# Side-chain changes in a nanobody directed at a bacterial TfoX N-terminal domain protein

The site on this bacterial TfoX N-terminal domain-containing protein poses a problem of mixed chemistry. Its helices and loops set nonpolar side chains among lysines and glutamates, so a binder faces both oily surface and charges that are costly to remove from water. All structures and outcomes here come from computational prediction, and real binding may differ.

Target sequence: MEEQKALFEQIRAKLIEKEKLVTTGKMMSTEAIKYDGNVFAFISKNGNMVFKFGKNFDPEAQDFESIPFNPFKNKGPLAGWFEVSFSQQELWESLTLEALTVIKKNK

Starting nanobody (VHH): EVQLVESGGGLVQPGRSLTLSCAASGFTVDSYLTGWYRQAPGKQRELVAAIVDELEYYADSVKGRFTISRDNAKNSIYLQMNSLRPEDTALYYCAAVDRVTGRRYWGQGTQVTVSS

A model of the two together, with the target as the first chain:
């Protein structure tokens, strides 16, 4: 968890330096990244990053593994959010940039 | 069909400069998130630099030494690598992400070796 959180915080800090509207935040009691007040990425309690890639994102079409993020016991996953494990940490920076572009386009 | 072709790799001495090029076809480079990754032997592939819209993003290890750029007329992206060090030795990949679908495309890579 320590290593996963450190990488997340490093990525977040770099984006805050580059983008005026990128700020820290919270999502489901964990640390998150916001653009213009809206969360687009966060670190899960399991130490994985979760990204708002949106409803057009198809995990089956990717060359990396992701799963729909489901924080619920009795419901389906949270639509448009996808979890990417720390075992694929080399992709976390680029995936964060991708999620940023998605939330920017929704403005 | 999307294709990415890297060129410009080679053997250079420490402290020298090298420019990598990535020629794209099947999309326009200003419509995708594009960038450069590198992988040294025995290490994980890492993001080096990325460009999307007005944003340029750099790994801490290359910040201030490398510059990513885009030439829309040639439909190409570039990586200017200055003050090269032995630890920059790696296979460098061009990558592009479709901003609508999230699909990723990779080139085959170009080798950069920094050695005395």
């Amino acid at each position: 968890m320590e290593e996963q959180k450190a990488l997340f915080e490093q990525i977040r800090a770099k984006l805050i330096e580059k983008e005026k509207l990128v700020t820290t935040g919270k999502m489901m009691s964990t640390e998150a990244i916001k653009y213009d007040g809206n969360v687009f990425a966060f670190i899960s309690k399991n130490g994985n990053m979760v990204f708002k890639f949106g409803k057009n994102f198809d995990p089956e079409a990717q060359d990396f593994e992701s799963i729909p993020f489901n924080p619920f016991k009795n419901k389906g996953p949270l639509a448009g959010w996808f979890e990417v494990s720390f075992s694929q940490q080399e992709l976390w920076e680029s995936l964060t940039l991708e999620a940023l572009t998605v939330i920017k386009k929704n403005k | 069909e999307v294709q990415l072709v890297e060129s410009g790799g080679g053997l250079v001495q420490p402290g020298r400069s090298l420019t990598l090029s990535c020629a794209a076809s099947g999309f326009t480079v200003d419509s995708y998130l594009t960038g450069w990754y590198r992988q040294a032997p025995g290490k994980q592939r890492e993001l080096v630099a990325a460009i999307v819209d007005e944003l340029e993003y750099y790994a801490d290890s290359v910040k201030g030494r490398f510059t990513i750029s885009r030439d829309n007329a040639k439909n190409s992206i570039y990586l200017q690598m200055n003050s090269l060090r032995p630890e920059d030795t790696a296979l460098y990949y061009c990558a592009a992400v479709d901003r609508v679908t999230g699909r990723r495309y990779w080139g085959q890579g170009t080798q950069v070796t920094v050695s005395s």

Numbering is sequential along each chain and follows no antibody scheme. Every change is made in the binder, on the current lead (the best design so far), beginning with the starting nanobody.

## 1. Y to S at position 57

Binder Y57, in CDR2, lies against target K14, L15, E93 and L97 and hydrogen-bonds to E93. With serine there, predicted binding is weaker. The binder cannot be placed reliably, probably because serine is too small to cover the surface under the ring.

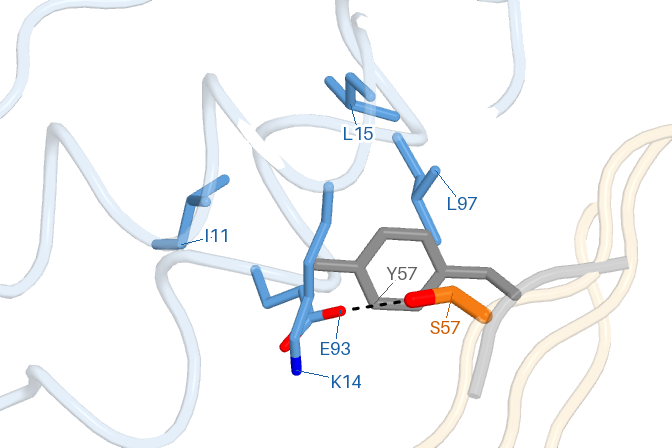
Y to S at position 57, with the old side chain gray, the new one orange, and target I11, K14, L15, E93 and L97 blue. The close-ups each come from a single predicted structure, whose polar contacts are dashed; only those that persist from model to model count as bonds in the text.

## 2. V to L at position 100

Binder V100, in CDR3, only grazes target N56 and K105. Leucine leaves computed binding about the same. It is just as peripheral, so extra nonpolar bulk seems to add little, although binder L55 gains contact with target E19.

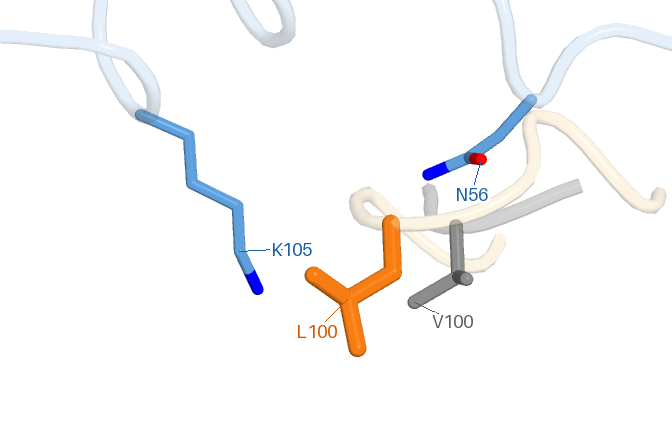
V to L at position 100, beside target N56 and K105.

## 3. L to Q at position 33

Glutamine replaces binder L33, a CDR1 residue resting on target L97. Computed binding goes down. No dependable arrangement of the complex emerges; an amide is plausibly a poor partner for the target's leucine.

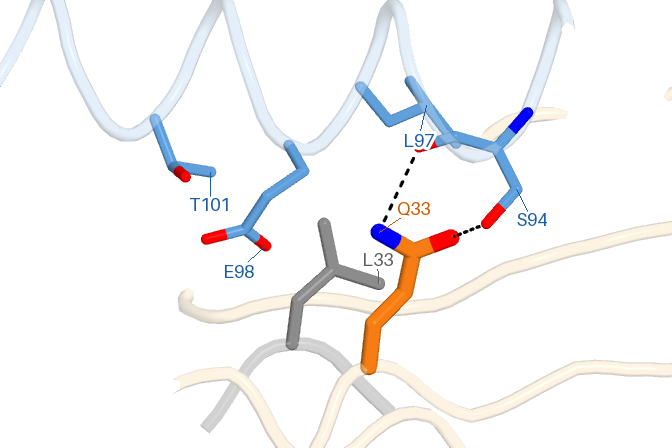
L to Q at position 33, with target S94, L97, E98 and T101.

## 4. E to R at position 54 and G to D at position 102

Binder E54, in CDR2, has no consistent target contact, while G102, in CDR3, brushes target Q62 and E98. Together the changes weaken predicted binding. The binder's placement becomes uncertain. Aspartate might be repelled by target E98, but the effects of the two changes cannot be separated.

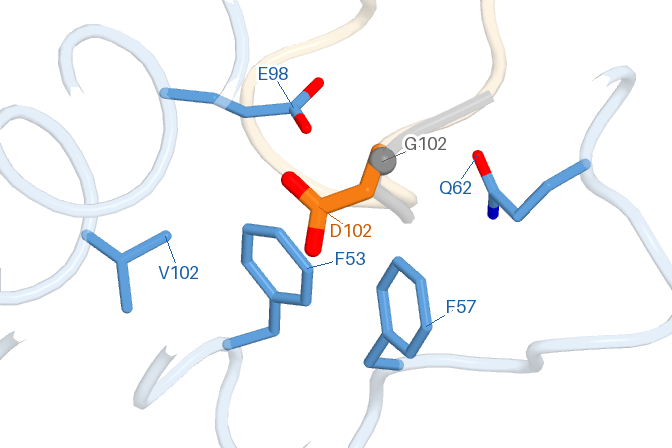
G to D at position 102, with target F53, F57, Q62, E98 and V102.

## 5. Y to F at position 57

This change removes the hydroxyl from binder Y57, which touches target K14, L15, E93 and L97. Predicted binding is essentially unchanged. Phenylalanine keeps only the two leucine contacts, and binder L55 picks up target E19. The ring's nonpolar packing thus appears to matter more than the hydrogen bond to target E93. The current lead keeps tyrosine.

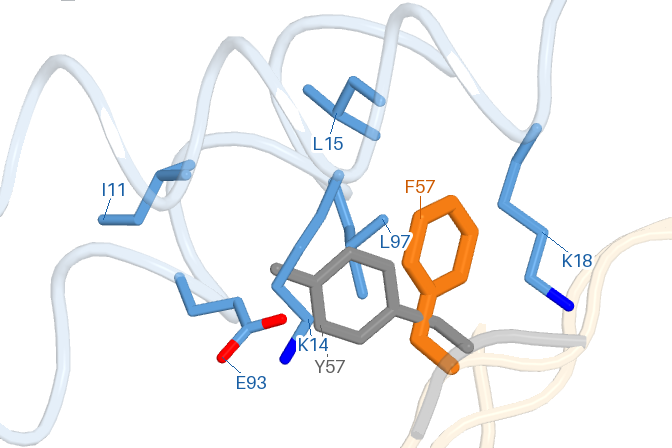
Y to F at position 57, with target K14, L15, K18, E93 and L97.

## 6. V to N at position 52

Binder V52, in CDR2, sits against target T101. Asparagine gives weaker predicted binding. No trustworthy complex is available to inspect, but valine's methyl groups may fit the threonine better than an amide does.

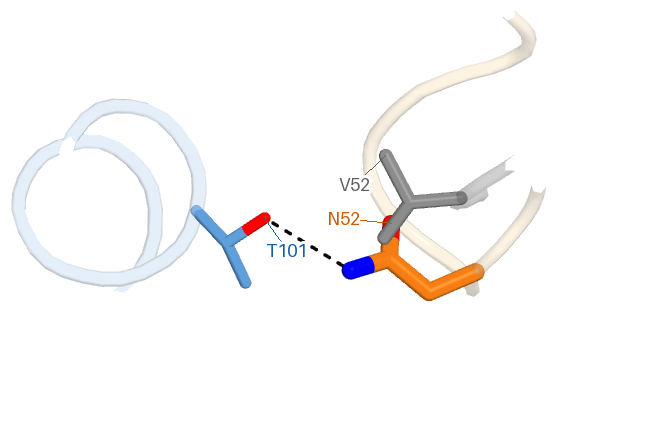
V to N at position 52, beside target T101.

## 7. V to D at position 100

Aspartate replaces binder V100, which lies at the fringe of target N56 and K105. Computed binding goes up, and this design becomes the current lead. D100 forms a salt bridge with target K105, a likely source of the gain that neither valine nor leucine can offer. Binder L55 also meets target E19, and binder R99 hydrogen-bonds to the backbone of target T101.

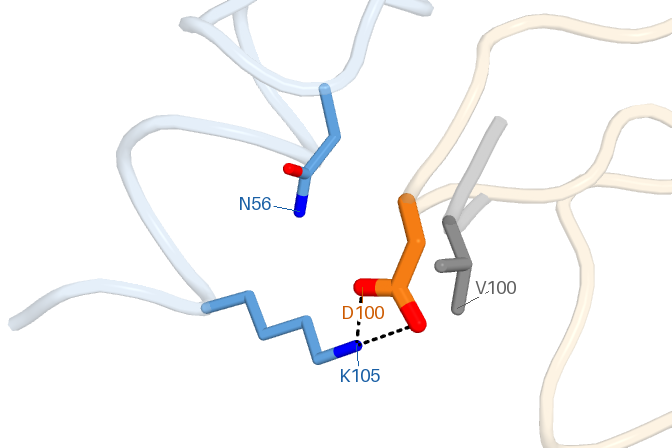
V to D at position 100, beside target N56 and K105.

## 8. L to R at position 55

In the current lead, binder L55 of CDR2 leans on target K18 and E19. With arginine, computed binding holds level, and the change is not kept. R55 retains both contacts, adding a salt bridge to E19 and a hydrogen bond to the K18 backbone, while binder D53 pairs with target K104. However, R55 itself approaches that positive lysine, binder L33 loses target L97, and binder Y57 shifts partners. Gains and losses may cancel.

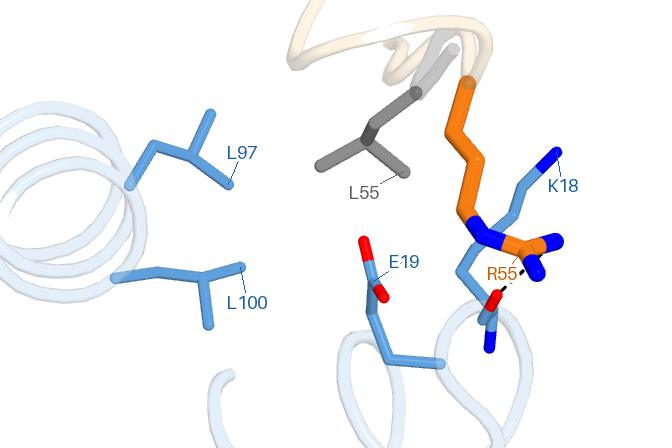
L to R at position 55, with target K18, E19, L97 and L100.

## 9. Y to D at position 57

Binder Y57 covers target K14, L15, E93 and L97, now hydrogen-bonding to both K14 and E93. Predicted binding is weaker with aspartate. D57 makes salt bridges to target K14 and K18, but loses L15 and sits near the negative E93. Taken with serine and phenylalanine, this suggests that the position needs a large ring, for which charge pairing does not substitute.

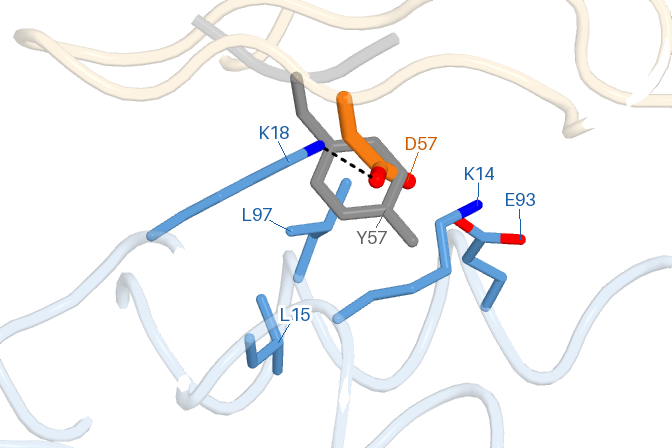
Y to D at position 57, with target K14, L15, K18, E93 and L97.

## 10. D to N at position 98

Binder D98, in CDR3, makes no lasting contact with the target. Replacing it with asparagine has no clear effect on computed binding, so aspartate stays. N98 also lacks a steady partner, which probably explains the indifference.

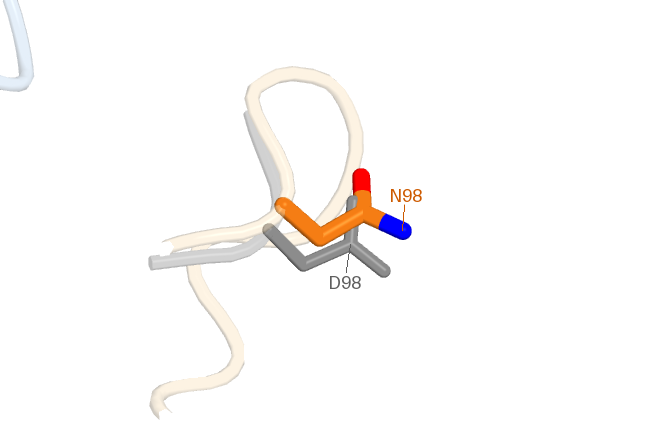
D to N at position 98, with no target residue near enough to draw.

## 11. V to N at position 52

Binder V52, still against target T101, is changed again, now with binder D100 present. Computed binding goes down. The asparagine hardly reaches T101, supporting the idea that valine supplies useful packing. Binder L55 loses target K18 and E19, and binder R99 loses its hydrogen bond; new contacts elsewhere apparently do not compensate.

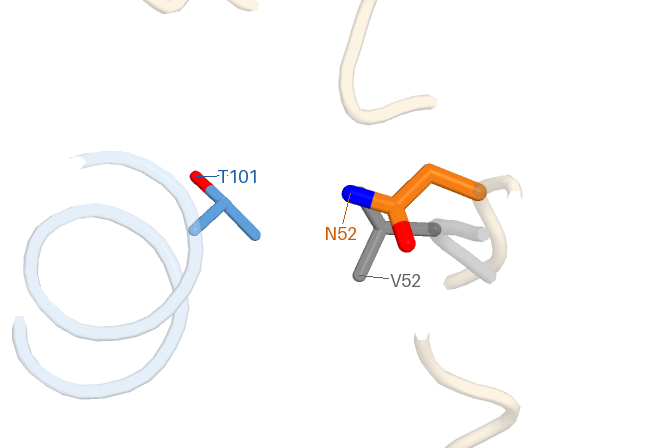
V to N at position 52, shown with target T101.

## 12. T to N at position 101 and R to K at position 104

In CDR3, the backbone of binder T101 hydrogen-bonds to target Q62, while binder R104 hydrogen-bonds to target S94 and pairs with target E98. Predicted binding is stronger, and both changes enter the current lead. N101 rests on target N56, and the new lysine keeps the E98 salt bridge. That lysine and the backbone of binder G102 hydrogen-bond to target Q62, while binder W106 loses its bond to target D63. The loop may sit better, though neither change can be credited alone.

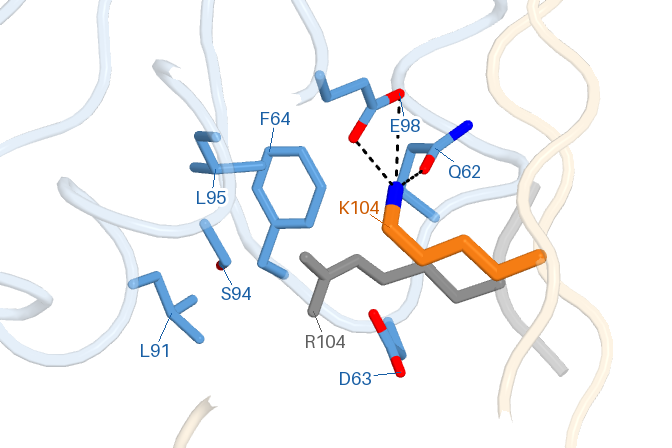
R to K at position 104, with target Q62, D63, F64, S94 and E98.

## 13. A to W at position 59 and D to W at position 100

Binder A59, in CDR2, skims target K14, and in the model of the current lead binder D100 is only loosely associated with target N56 and K105. The two tryptophans lower computed binding. W59 meets target E93 and W100 meets target N56, so added contact alone is not enough. Bulky rings may suit these polar partners poorly, or the lost negative charge may matter; the contacts do not settle the cause.

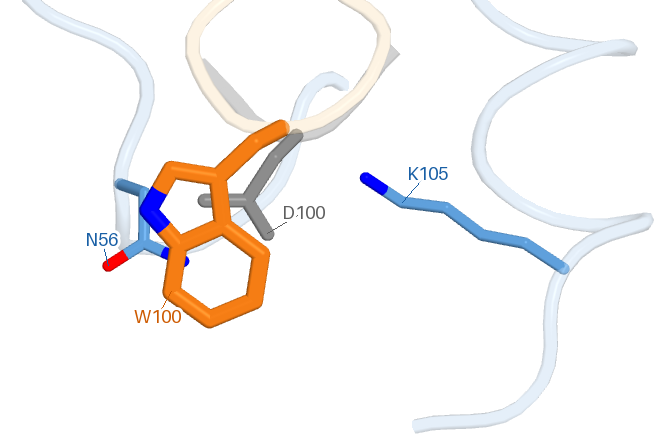
D to W at position 100, beside target N56 and K105.

## 14. G to L at position 102

Binder G102 engages target Q62 through a backbone hydrogen bond. With leucine, computed binding goes up, and the design becomes the current lead. L102 nestles against target F53, F57, E98 and V102. Covering this largely nonpolar patch probably outweighs the loss of the hydrogen bonds to Q62 from binder positions 102 and 104.

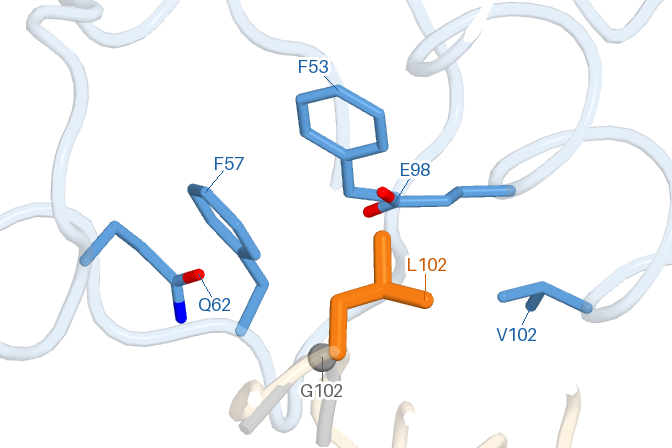
G to L at position 102, with target F53, F57, Q62, E98 and V102.

## 15. R to W at position 99

Binder R99, in CDR3, lies along target T101 and K105 and hydrogen-bonds to the T101 backbone. Tryptophan makes predicted binding weaker. It touches both residues but lacks that bond. Despite new contacts elsewhere, binder V52 leaves target T101 and binder D100 loses its salt bridge to target K105, suggesting that the rigid ring disturbs its surroundings.

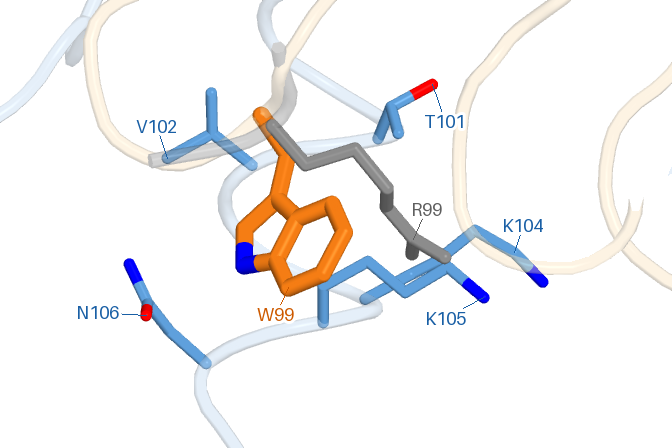
R to W at position 99, with target T101, V102, K104, K105 and N106.

## 16. L to V at position 33 and L to Q at position 102

Binder L33 now contacts target L97, E98 and T101, and binder L102 covers target F53, F57, E98 and V102. Predicted binding is far weaker after the two changes. V33 reaches only T101, and Q102 keeps only the two phenylalanines. Binder Y57 and R99 lose packing as well. Shortening one leucine and making the other polar probably loosens the interface broadly, but the share of each is unknown.

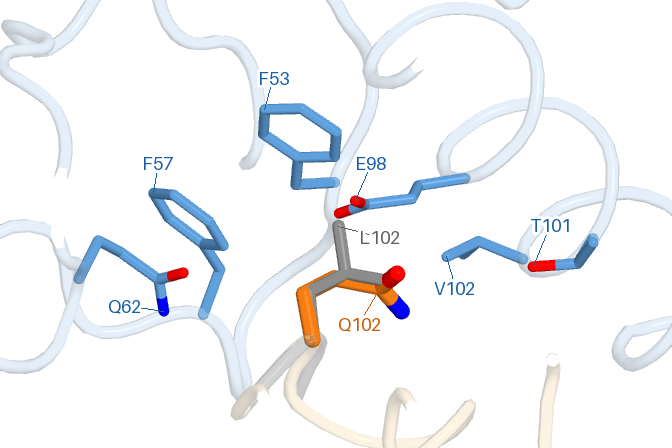
L to Q at position 102, with target F53, F57, E98, T101 and V102.

## What the target favors

Design 14 is the best overall, with far stronger predicted binding than the start. It carries V to D at position 100, T to N at position 101, G to L at position 102 and R to K at position 104, all in CDR3.

Final sequence: EVQLVESGGGLVQPGRSLTLSCAASGFTVDSYLTGWYRQAPGKQRELVAAIVDELEYYADSVKGRFTISRDNAKNSIYLQMNSLRPEDTALYYCAAVDRDNLRKYWGQGTQVTVSS

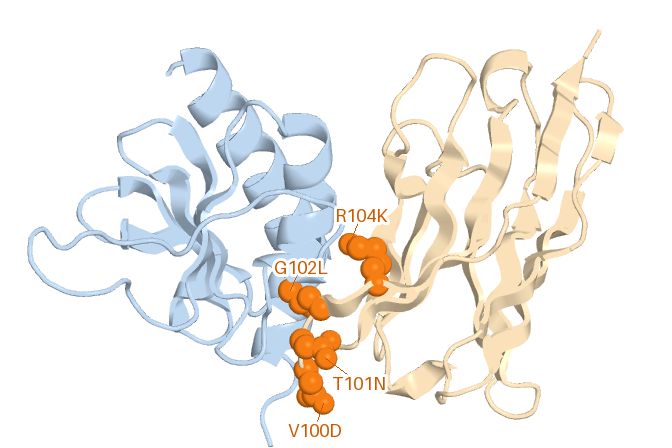
The final complex, with the target pale blue, the binder pale orange, and side chains that differ from the start as orange spheres.

The predictions favor nonpolar packing at several binder positions: an aromatic ring at 57 over target L15 and L97, leucine at 33 against target L97, valine at 52 against target T101, and leucine at 102 on target F53, F57 and V102. Around these, they favor aspartate at 100 near target K105, arginine at 99 bonding to the target backbone, and asparagine at 101 together with lysine at 104, the latter paired with target E98. Binder positions 55 and 98 tolerate the changes tried without benefit.

The predictions argue against small or acidic residues at 57, amides at 33 or 52, and tryptophan at 99. Also disfavored, though tested only as pairs, are arginine at 54 with aspartate at 102, tryptophans at 59 and 100, and above all valine at 33 with glutamine at 102.